Target: molybdopterin synthase sulfur carrier subunit, from Pseudomonadota: MSKPITLLYFAWLRERIGLAHEEIVLPDDVDTVEALIGYLRARGPRYAEALRPHETIRCAINQDFVEAGSRIHANDEVAFFPPVTGG

Starting design, an antibody Fv with heavy and light chains, each numbered sequentially: VH: QVQLVQSGAEVKKPGASVKVSCKASGYTDLFYNIHWVRQAPGQGLEWMGWIRMSRDYTNFAQIFQGRVTLTRDTSISTAYMDLNRLKSDDTAVYYCARSEYYVPGVSYGGMDVWGAGTTVTVSS VL: DIQMTQSPSSLSASVGDRVTITCQASQDINNALNWYQQQPGKAPKLLIYDATSLETGVPSRFSGSGSGTDFTFTISSLQPEDIGTYYCQQAYLTFTFGGGTKLEIK

The predicted pose of the binder on its target:
Amino acid sequence: MSKPITLLYFAWLRERIGLAHEEIVLPDDVDTVEALIGYLRARGPRYAEALRPHETIRCAINQDFVEAGSRIHANDEVAFFPPVTGG
Amino acid sequence: QVQLVQSGAEVKKPGASVKVSCKASGYTDLFYNIHWVRQAPGQGLEWMGWIRMSRDYTNFAQIFQGRVTLTRDTSISTAYMDLNRLKSDDTAVYYCARSEYYVPGVSYGGMDVWGAGTTVTVSS
Amino acid sequence: DIQMTQSPSSLSASVGDRVTITCQASQDINNALNWYQQQPGKAPKLLIYDATSLETGVPSRFSGSGSGTDFTFTISSLQPEDIGTYYCQQAYLTFTFGGGTKLEIK
Repeated sequence: MSKPITLLYFAWLRERIGLAHEEIVLPDDVDTVEALIGYLRARGPRYAEALRPHETIRCAINQDFVEAGSRIHANDEVAFFPPVTGG
Repeated sequence: QVQLVQSGAEVKKPGASVKVSCKASGYTDLFYNIHWVRQAPGQGLEWMGWIRMSRDYTNFAQIFQGRVTLTRDTSISTAYMDLNRLKSDDTAVYYCARSEYYVPGVSYGGMDVWGAGTTVTVSS
Repeated sequence: DIQMTQSPSSLSASVGDRVTITCQASQDINNALNWYQQQPGKAPKLLIYDATSLETGVPSRFSGSGSGTDFTFTISSLQPEDIGTYYCQQAYLTFTFGGGTKLEIK
């Protein structure tokens, strides 16, 4: 089954990846935010560098912050943000 | 050149409804929110709500819940604000404004593009 | 709702003066505060976003500072075209504008 989603990248993620947004079709087995991050890291060096595991990347689905285990559905807008600078 | 072009002035009687349009031009995508902000004569700015242009998501100020409806026509990049059960104190200039994104607890920019405003006068 | 207390409500200053306007939020809003200018008869214009970031095309005499609950907007050297009303606006939980500060040139 087709699972098209929109990806939005903000702040330095946008600069490192080189895109503000993109539309992709996810494989059936990529169904959580954690799985999506792994999938994106595998796409190439810019994604792997931007989405490094030691940096706590924040994720929102349809303008609401979510956790790594949250499920992704067709037509979702999935946004990625850098870690909040907490000092 | 990105712009927001609003519909013309309206004069209404109490109890009527008004629909104001906001057409976005110069944009290449729909990944932004359109806000509605009003200003009564001699008063400050009052946020009413927003609609996401890429998806039919809306958010409203609590005092406007049930009175305001926000809609969009993506084929012409236009947002609409309907305000019903008009009262004389709804007389104001109604602005639309664009922001890139919103999620509770995080700021990512402000309302960076504004329409020129639509004057709505409610008089008996 | 998060309330924004903006001070002063009006002020009068001379060309070249340093102007300071403050906003206080009723709760911690981190850096989720924006500043707008509205000149007479015109729509608001974004000047400062995320408390300290200068919007593109805005002169460097405008600046913002603060985080948490206390925020300051500064014009380092007032110019004649800076006349208008200035608004702060929180974007932490929905949106709330401050009451505005009317700036006049004397």

Every structure here is a computed model, and every gain or loss in binding is a prediction that nobody has tested at the bench.

## Trial 1: F31W/S54T

The mutant changes two heavy-chain residues of the starting design, the first parent: F31W in CDR-H1 and S54T in CDR-H2. It is predicted to bind far worse, so the parent stays. In the parent, F31 packs against target T6, L8, H21 and E77, while S54 hydrogen-bonds to target E77. The mutant's pose is too uncertain to show what replaces these contacts. Both new side chains are larger, so crowding is a possible cause, but the pair can't be separated.

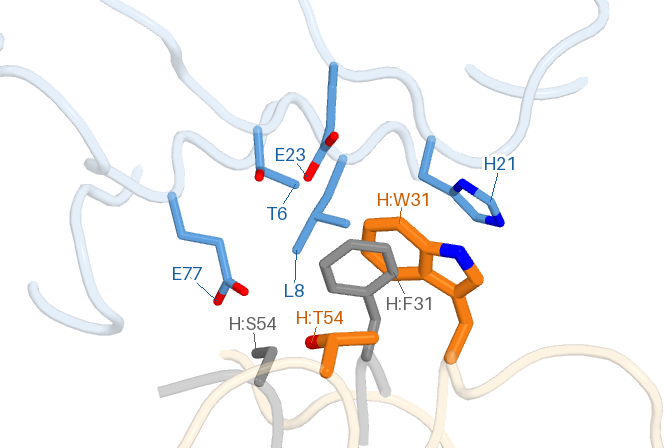
Heavy-chain F31W/S54T near target T6, L8, H21, E23 and E77, with the old side chains gray, the new ones orange and the target's residues blue. Here and below, any dashes link polar atoms that lie close in one sampled model; the text counts only contacts that most of the models share.

## Trial 2: R52H/Y101M

This mutant carries R52H in CDR-H2 and Y101M in CDR-H3, both in the heavy chain. Predicted binding is far weaker, and the parent is kept. R52 forms a salt bridge with target E77. Y101 lies against target L8, F10, Q63, A79 and F81 and hydrogen-bonds to the backbone of Q63. The mutant has no reliable pose to compare. Methionine can't make tyrosine's side-chain hydrogen bond, and histidine is a less dependable positive charge than arginine, so either mutation may contribute.

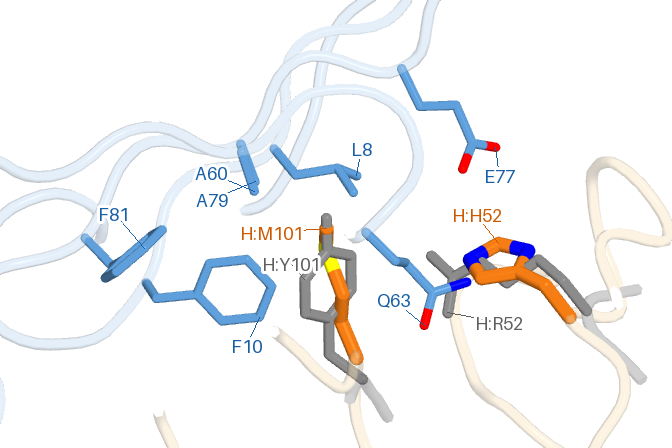
Heavy-chain R52H/Y101M near target L8, F10, A60, Q63, E77, A79 and F81.

## Trial 3: V103Y/P104V

Two neighbors in heavy-chain CDR-H3 change together, V103Y and P104V. The mutant ranks lower than the parent and is dropped. V103 sits against target Q63, D64 and F65, and P104 only grazes Q63 and F65. The new Y103 instead reaches F10, A60, Q63, A79 and F81 and hydrogen-bonds to E77, while V104 makes slight contact with F65. Elsewhere, heavy-chain N33 loses its hydrogen bond to Q63, S54 loses its bond to E77, and E100 no longer packs against F10. The bulkier tyrosine probably gains its contacts at the expense of these neighbors.

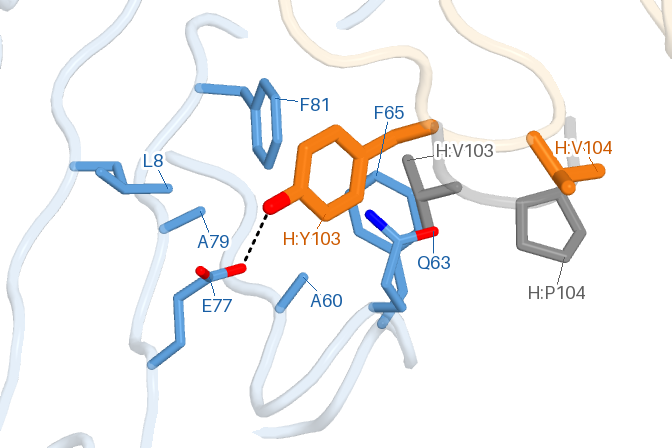
Heavy-chain V103Y/P104V near target L8, A60, Q63, F65, E77, A79 and F81.

## Trial 4: V106Y

A single heavy-chain mutation in CDR-H3, V106Y, leaves predicted binding about level with the parent, which stays in place. V106 packs against target F65. Y106 keeps that contact and adds V84, and heavy-chain Y101 picks up A60. In exchange, heavy-chain Y108 loses its packing against target F81. The larger aromatic ring extends the contact surface, but the loss at Y108 may offset the gain.

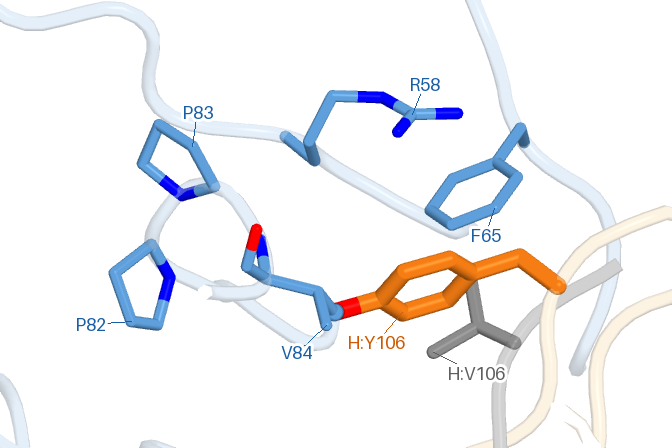
Heavy-chain V106Y near target R58, F65, P82, P83 and V84.

## Trial 5: Y101T/Y108I

Both mutations, Y101T and Y108I, replace a tyrosine in heavy-chain CDR-H3. The result is predicted to bind far worse, and the parent remains. Y101 covers target L8, F10, Q63, A79 and F81 and bonds to the backbone of Q63; Y108 packs against F10 and F81. The model doesn't place the mutant dependably. Threonine is much smaller than tyrosine and has no ring, so it probably can't fill the space of Y101, though the share due to Y108I is unknown.

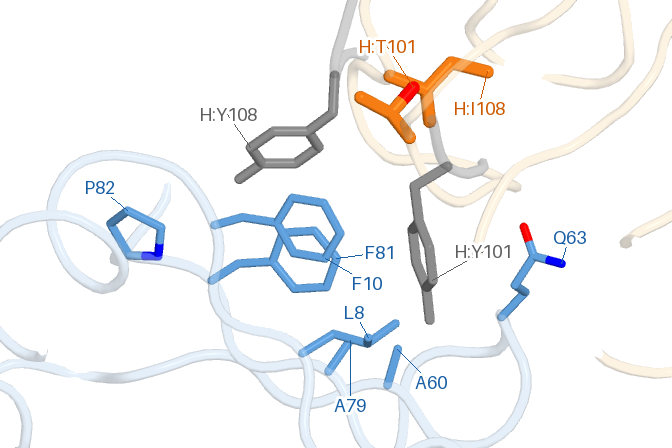
Heavy-chain Y101T/Y108I laid onto the earlier design's pose, near target L8, F10, A60, Q63, A79, F81 and P82.

## Trial 6: Y57F/Y101Q

Here Y57F in CDR-H2 joins Y101Q in CDR-H3, again in the heavy chain. The mutant ranks far below the parent and goes no further. Y57 packs against target N62 and hydrogen-bonds to it; Y101 makes its broad contact with L8, F10, Q63, A79 and F81, plus the bond to the Q63 backbone. No trustworthy pose shows the new contacts. Glutamine is polar and lacks an aromatic ring, which suits the largely hydrophobic surface under residue 101 poorly, but Y57F could also matter.

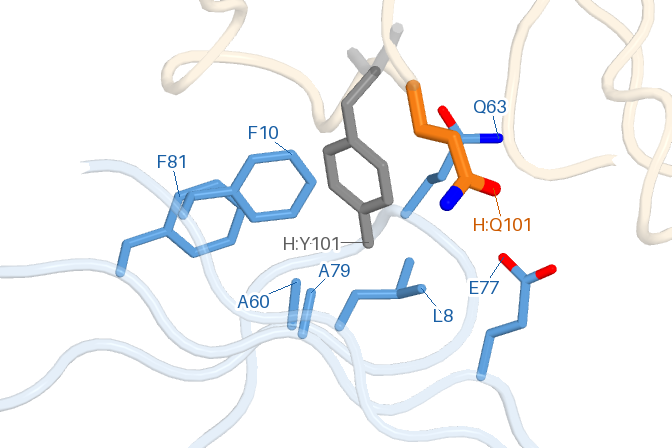
Heavy-chain Y101Q laid onto the earlier design's pose, near target L8, F10, A60, Q63, E77, A79 and F81.

## Trial 7: Y57R

One mutation is made, Y57R in heavy-chain CDR-H2. It is predicted to strengthen binding, and the mutant becomes the parent. Y57 packs against target N62 and hydrogen-bonds to it. R57 gives up that packing, hydrogen-bonds to the backbone of N62 and forms a salt bridge with D64, in the same target loop. The likely reason is charge: arginine is positive and D64 negative, a pairing tyrosine can't offer.

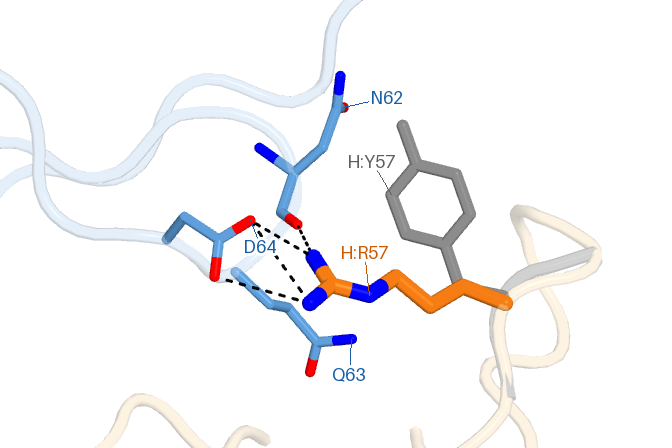
Heavy-chain Y57R near target N62, Q63 and D64.

## Trial 8: R57H/P104R

Starting from the R57 parent, this mutant combines R57H in CDR-H2 with P104R in CDR-H3, both heavy-chain. Predicted binding is stronger again, and the pair is carried forward. The contacts don't explain why. R57 loses its salt bridge with target D64 and its bond to the N62 backbone, and H57 only brushes N62 and Q63. At 104, proline's light contact with Q63 and F65 becomes arginine's light contact with F65. Which mutation helps can't be told from this pair.

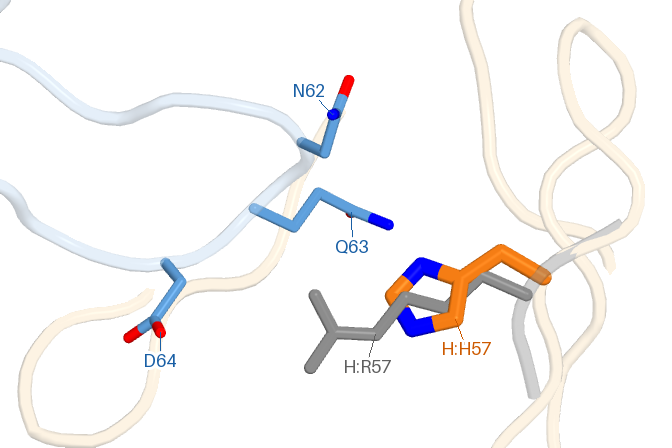
Heavy-chain R57H near target N62, Q63 and D64.

## Trial 9: R52Y

R52Y, alone in heavy-chain CDR-H2, is predicted to weaken binding, so the parent stands. R52 makes a salt bridge with target E77. Y52 packs against Q63 and E77 and hydrogen-bonds to E77. Heavy-chain R55 takes up a salt bridge with E77 but drops its hydrogen bond to N62, and H57 gains one to Q63. N33 loses its bond to Q63, and W50 its packing there. Tyrosine is uncharged, so it probably can't replace the charge pairing at 52, even with R55 partly stepping in.

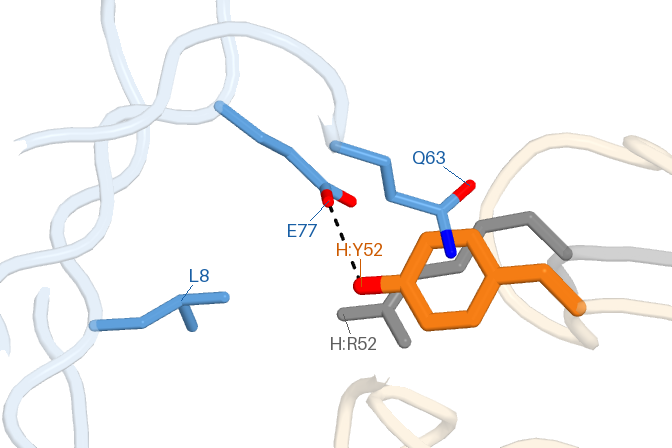
Heavy-chain R52Y near target L8, Q63 and E77.

## Trial 10: R52Y/V106Y

R52Y returns, now joined by V106Y in CDR-H3. This heavy-chain double mutant ranks lower, and the parent is unchanged. Y52 again trades the salt bridge with target E77 for packing against Q63 and E77 and a hydrogen bond to E77. Y106 spreads from F65 to F81 and V84. R55 pairs with E77 and R104 with D64, and V103 reaches A60. Against that, D29 loses its hydrogen bond and packing at H21, and R55 its bond to N62. The added aromatic surface apparently doesn't make up for the lost arginine.

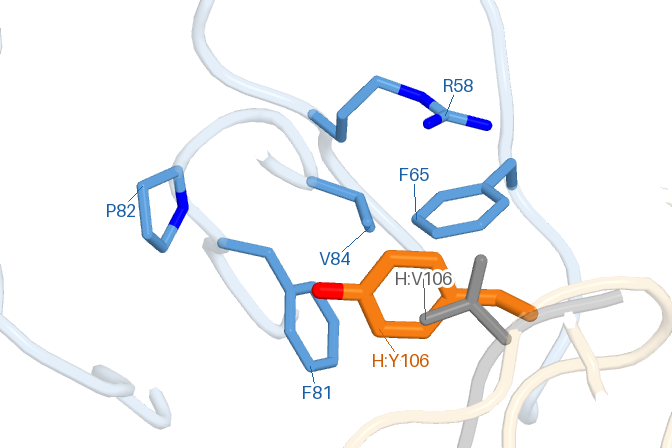
Heavy-chain V106Y, from the R52Y/V106Y mutant, near target R58, F65, F81, P82 and V84.

## Trial 11: R55N

For R55N in heavy-chain CDR-H2, predicted binding barely moves, and the parent is retained. R55 hydrogen-bonds to target N62 and to the backbone of N75, and packs against N62 and E77. N55 keeps only a faint touch on N62. Heavy-chain H57 begins packing against N62, while D29 stops packing against H21. Asparagine is shorter and uncharged, so the lost reach is no surprise; the steady ranking suggests that R55's contacts add little here.

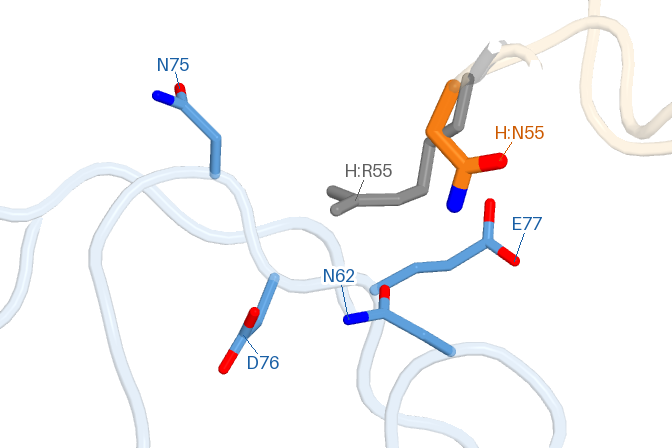
Heavy-chain R55N near target N62, N75, D76 and E77.

## Trial 12: H57R/Y108L

This heavy-chain mutant puts arginine back with H57R in CDR-H2 and adds Y108L in CDR-H3. It ranks level with the parent, which stays. R57 recovers the hydrogen bond to the target's N62 backbone and the salt bridge with D64. L108 still packs against F81 but loses F10, where Y108 touched both. Leucine is smaller than tyrosine but still hydrophobic, which may be why F81 remains covered. Whether one mutation offsets the other is unknown.

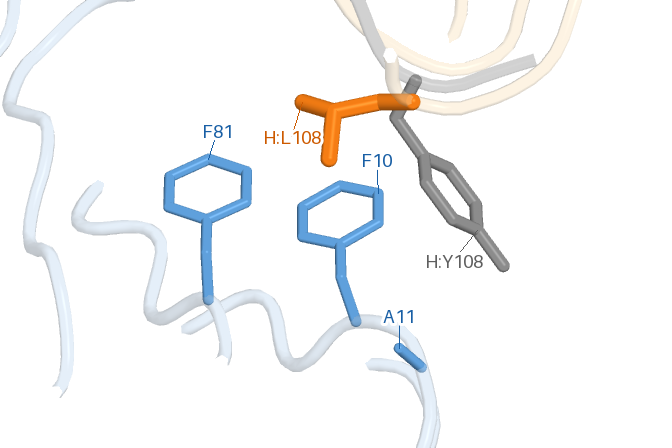
Heavy-chain Y108L near target F10, A11 and F81.

## Trial 13: Y101F

Y101F removes a single hydroxyl from heavy-chain CDR-H3, and the mutant is predicted to bind worse than the parent, which is kept. Y101 packs against target L8, F10, Q63, A79 and F81 and hydrogen-bonds to the Q63 backbone. F101 still packs against F10, A79 and F81, but the hydrogen bond and the contacts with L8 and Q63 are gone. With the aromatic ring preserved, the missing hydroxyl is the likely cause.

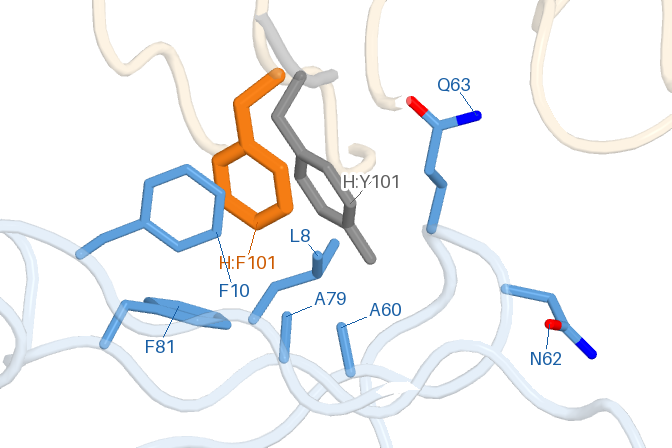
Heavy-chain Y101F near target L8, F10, A60, N62, Q63, A79 and F81.

## Trial 14: W50Y/R52S

Two heavy-chain CDR-H2 residues change, W50Y and R52S. Predicted binding is far weaker, and the parent holds. W50 packs against target Q63, and R52 forms the salt bridge with E77. The mutant's placement is too unsure to read new contacts. Serine is short and uncharged, so it can't form that salt bridge, a plausible part of the loss; how much W50Y adds is not known.

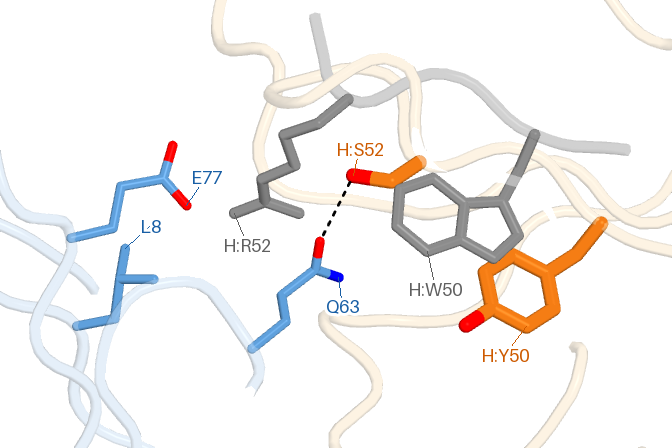
Heavy-chain W50Y/R52S near target L8, Q63 and E77.

## Trial 15: V103N

With V103N, a lone mutation in heavy-chain CDR-H3, the mutant drops far below the parent and is set aside. In this parent, V103 packs against target Q63, F65 and F81. N103 keeps F65 and F81 but loses Q63, and heavy-chain D29 no longer packs against H21. Asparagine is polar where valine is hydrophobic, probably a poor match for the two phenylalanines. Even so, the contact changes look small for so large a drop.

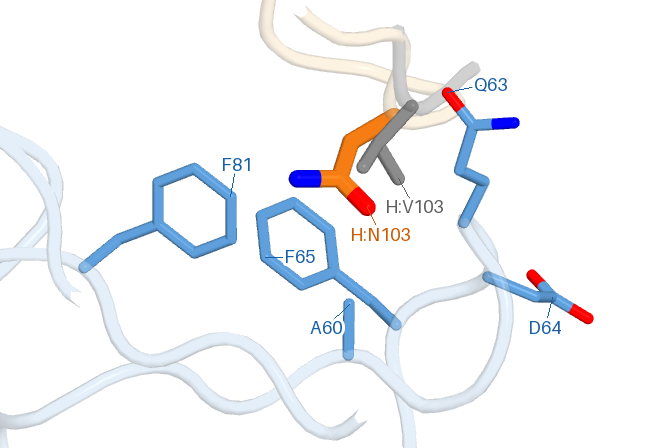
Heavy-chain V103N near target A60, Q63, D64, F65 and F81.

## Trial 16: R52Y/Y108L

R52Y appears once more, this time with Y108L in CDR-H3, both heavy-chain. The mutant is predicted to bind worse, and the parent carries on. Y52 packs against target Q63 and E77 and hydrogen-bonds to E77 in place of the salt bridge. L108 leaves only a light touch on F81, and Y101 loses its own packing there. R55 gains a salt bridge with E77 and H57 a hydrogen bond to Q63, while N33 loses its bond to Q63. Losing the charge at 52 is again the likeliest reason.

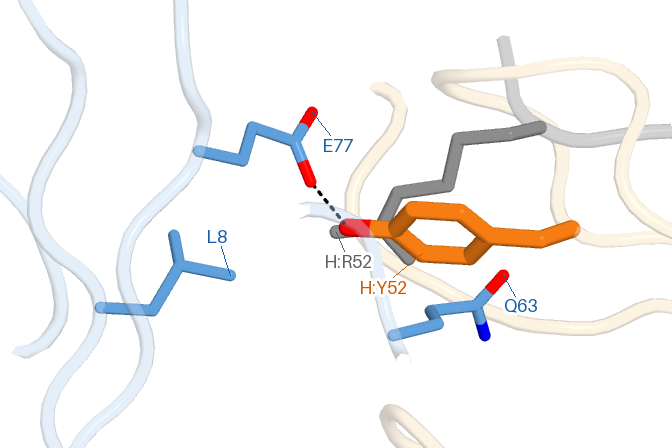
Heavy-chain R52Y, from the R52Y/Y108L mutant, near target L8, Q63 and E77.

## Trial 17: H57Y/Y101R

The heavy chain takes H57Y in CDR-H2 and Y101R in CDR-H3. This mutant ranks far lower, leaving the parent in place. H57 makes only light contact with target N62 and Q63, whereas Y101 packs against L8, F10, Q63, A79 and F81 and bonds to the Q63 backbone. No dependable pose is available for the mutant. A positive charge at 101 would face a mostly hydrophobic surface, a likely problem, although the pair leaves the blame formally shared.

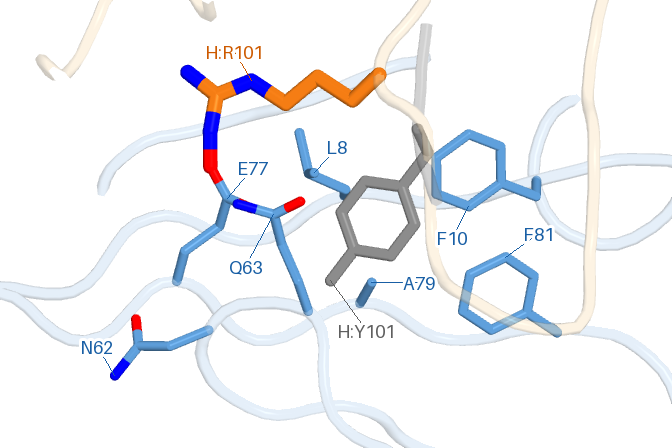
Heavy-chain Y101R near target L8, F10, N62, Q63, E77, A79 and F81.

## Trial 18: V106Y/Y108L

Two mutations seen before, V106Y and Y108L, meet in heavy-chain CDR-H3. Together they are predicted to strengthen binding, and the mutant becomes the parent. V106 packs against target F65 alone; Y106 packs against F65, F81 and V84 and hydrogen-bonds to the backbone of P82. L108 keeps F81 but gives up the F10 contact of Y108. The smaller leucine may leave room for the tyrosine beside it, but neither mutation has been tried alone in this parent.

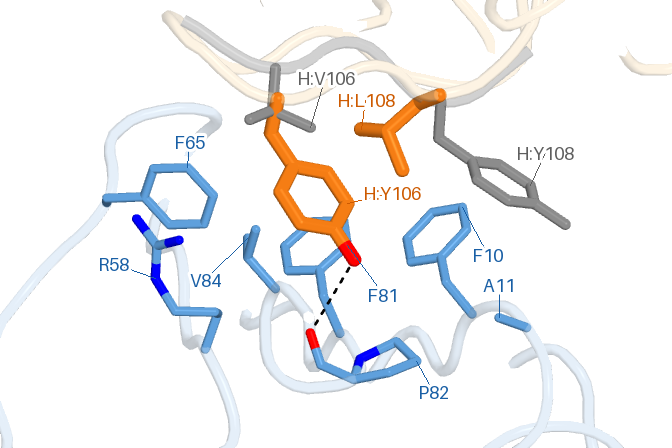
Heavy-chain V106Y/Y108L near target F10, A11, R58, F65, F81, P82 and V84.

## Final design

The last parent is the best design overall, and is predicted to bind far better than the start. It differs by heavy-chain Y57H, P104R, V106Y and Y108L: VH: QVQLVQSGAEVKKPGASVKVSCKASGYTDLFYNIHWVRQAPGQGLEWMGWIRMSRDHTNFAQIFQGRVTLTRDTSISTAYMDLNRLKSDDTAVYYCARSEYYVRGYSLGGMDVWGAGTTVTVSS VL: DIQMTQSPSSLSASVGDRVTITCQASQDINNALNWYQQQPGKAPKLLIYDATSLETGVPSRFSGSGSGTDFTFTISSLQPEDIGTYYCQQAYLTFTFGGGTKLEIK

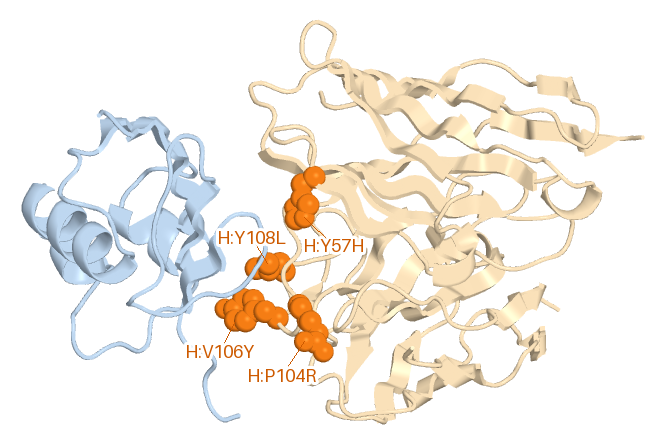
The whole final complex, with the target pale blue, the binder pale orange and the side chains that differ from the start shown as orange spheres.

## What this target wants from a binder

The predictions favor a heavy-chain interface built on a few demanding positions. The clearest is 101, which wants tyrosine: an aromatic ring over target L8, F10, A79 and F81, and a hydroxyl to bond with the Q63 backbone. Phenylalanine alone ranks worse, and every mutant with methionine, threonine, glutamine or arginine there ranks far worse, though each of those has a partner mutation.

Position 52 wants arginine, whose positive charge pairs with target E77. Tyrosine weakens predicted binding alone and in both pairs; histidine and serine appear only in pairs that fare far worse. Position 103 favors a modest hydrophobic side chain such as valine. Asparagine is a large loss there, and tyrosine ranks worse alongside P104V.

The target's F65, F81 and V84 welcome tyrosine at 106 with leucine at 108. That benefit belongs to the pair: V106Y alone changes little in the starting design, and Y108L with H57R is also neutral.

Position 57 is more forgiving. Arginine beats tyrosine in the starting design, but histidine arrives with P104R, so its own value, like that of R104, is unsettled. R55 seems replaceable by asparagine. F31, S54 and W50 are best left alone for now, since the only mutants that change them rank far worse, always with two mutations at once.

What to avoid, then, is losing the charge at 52, the ring or hydroxyl at 101, or the hydrophobic character at 103. More contacts don't guarantee a better prediction, as R57H/P104R and R55N both show.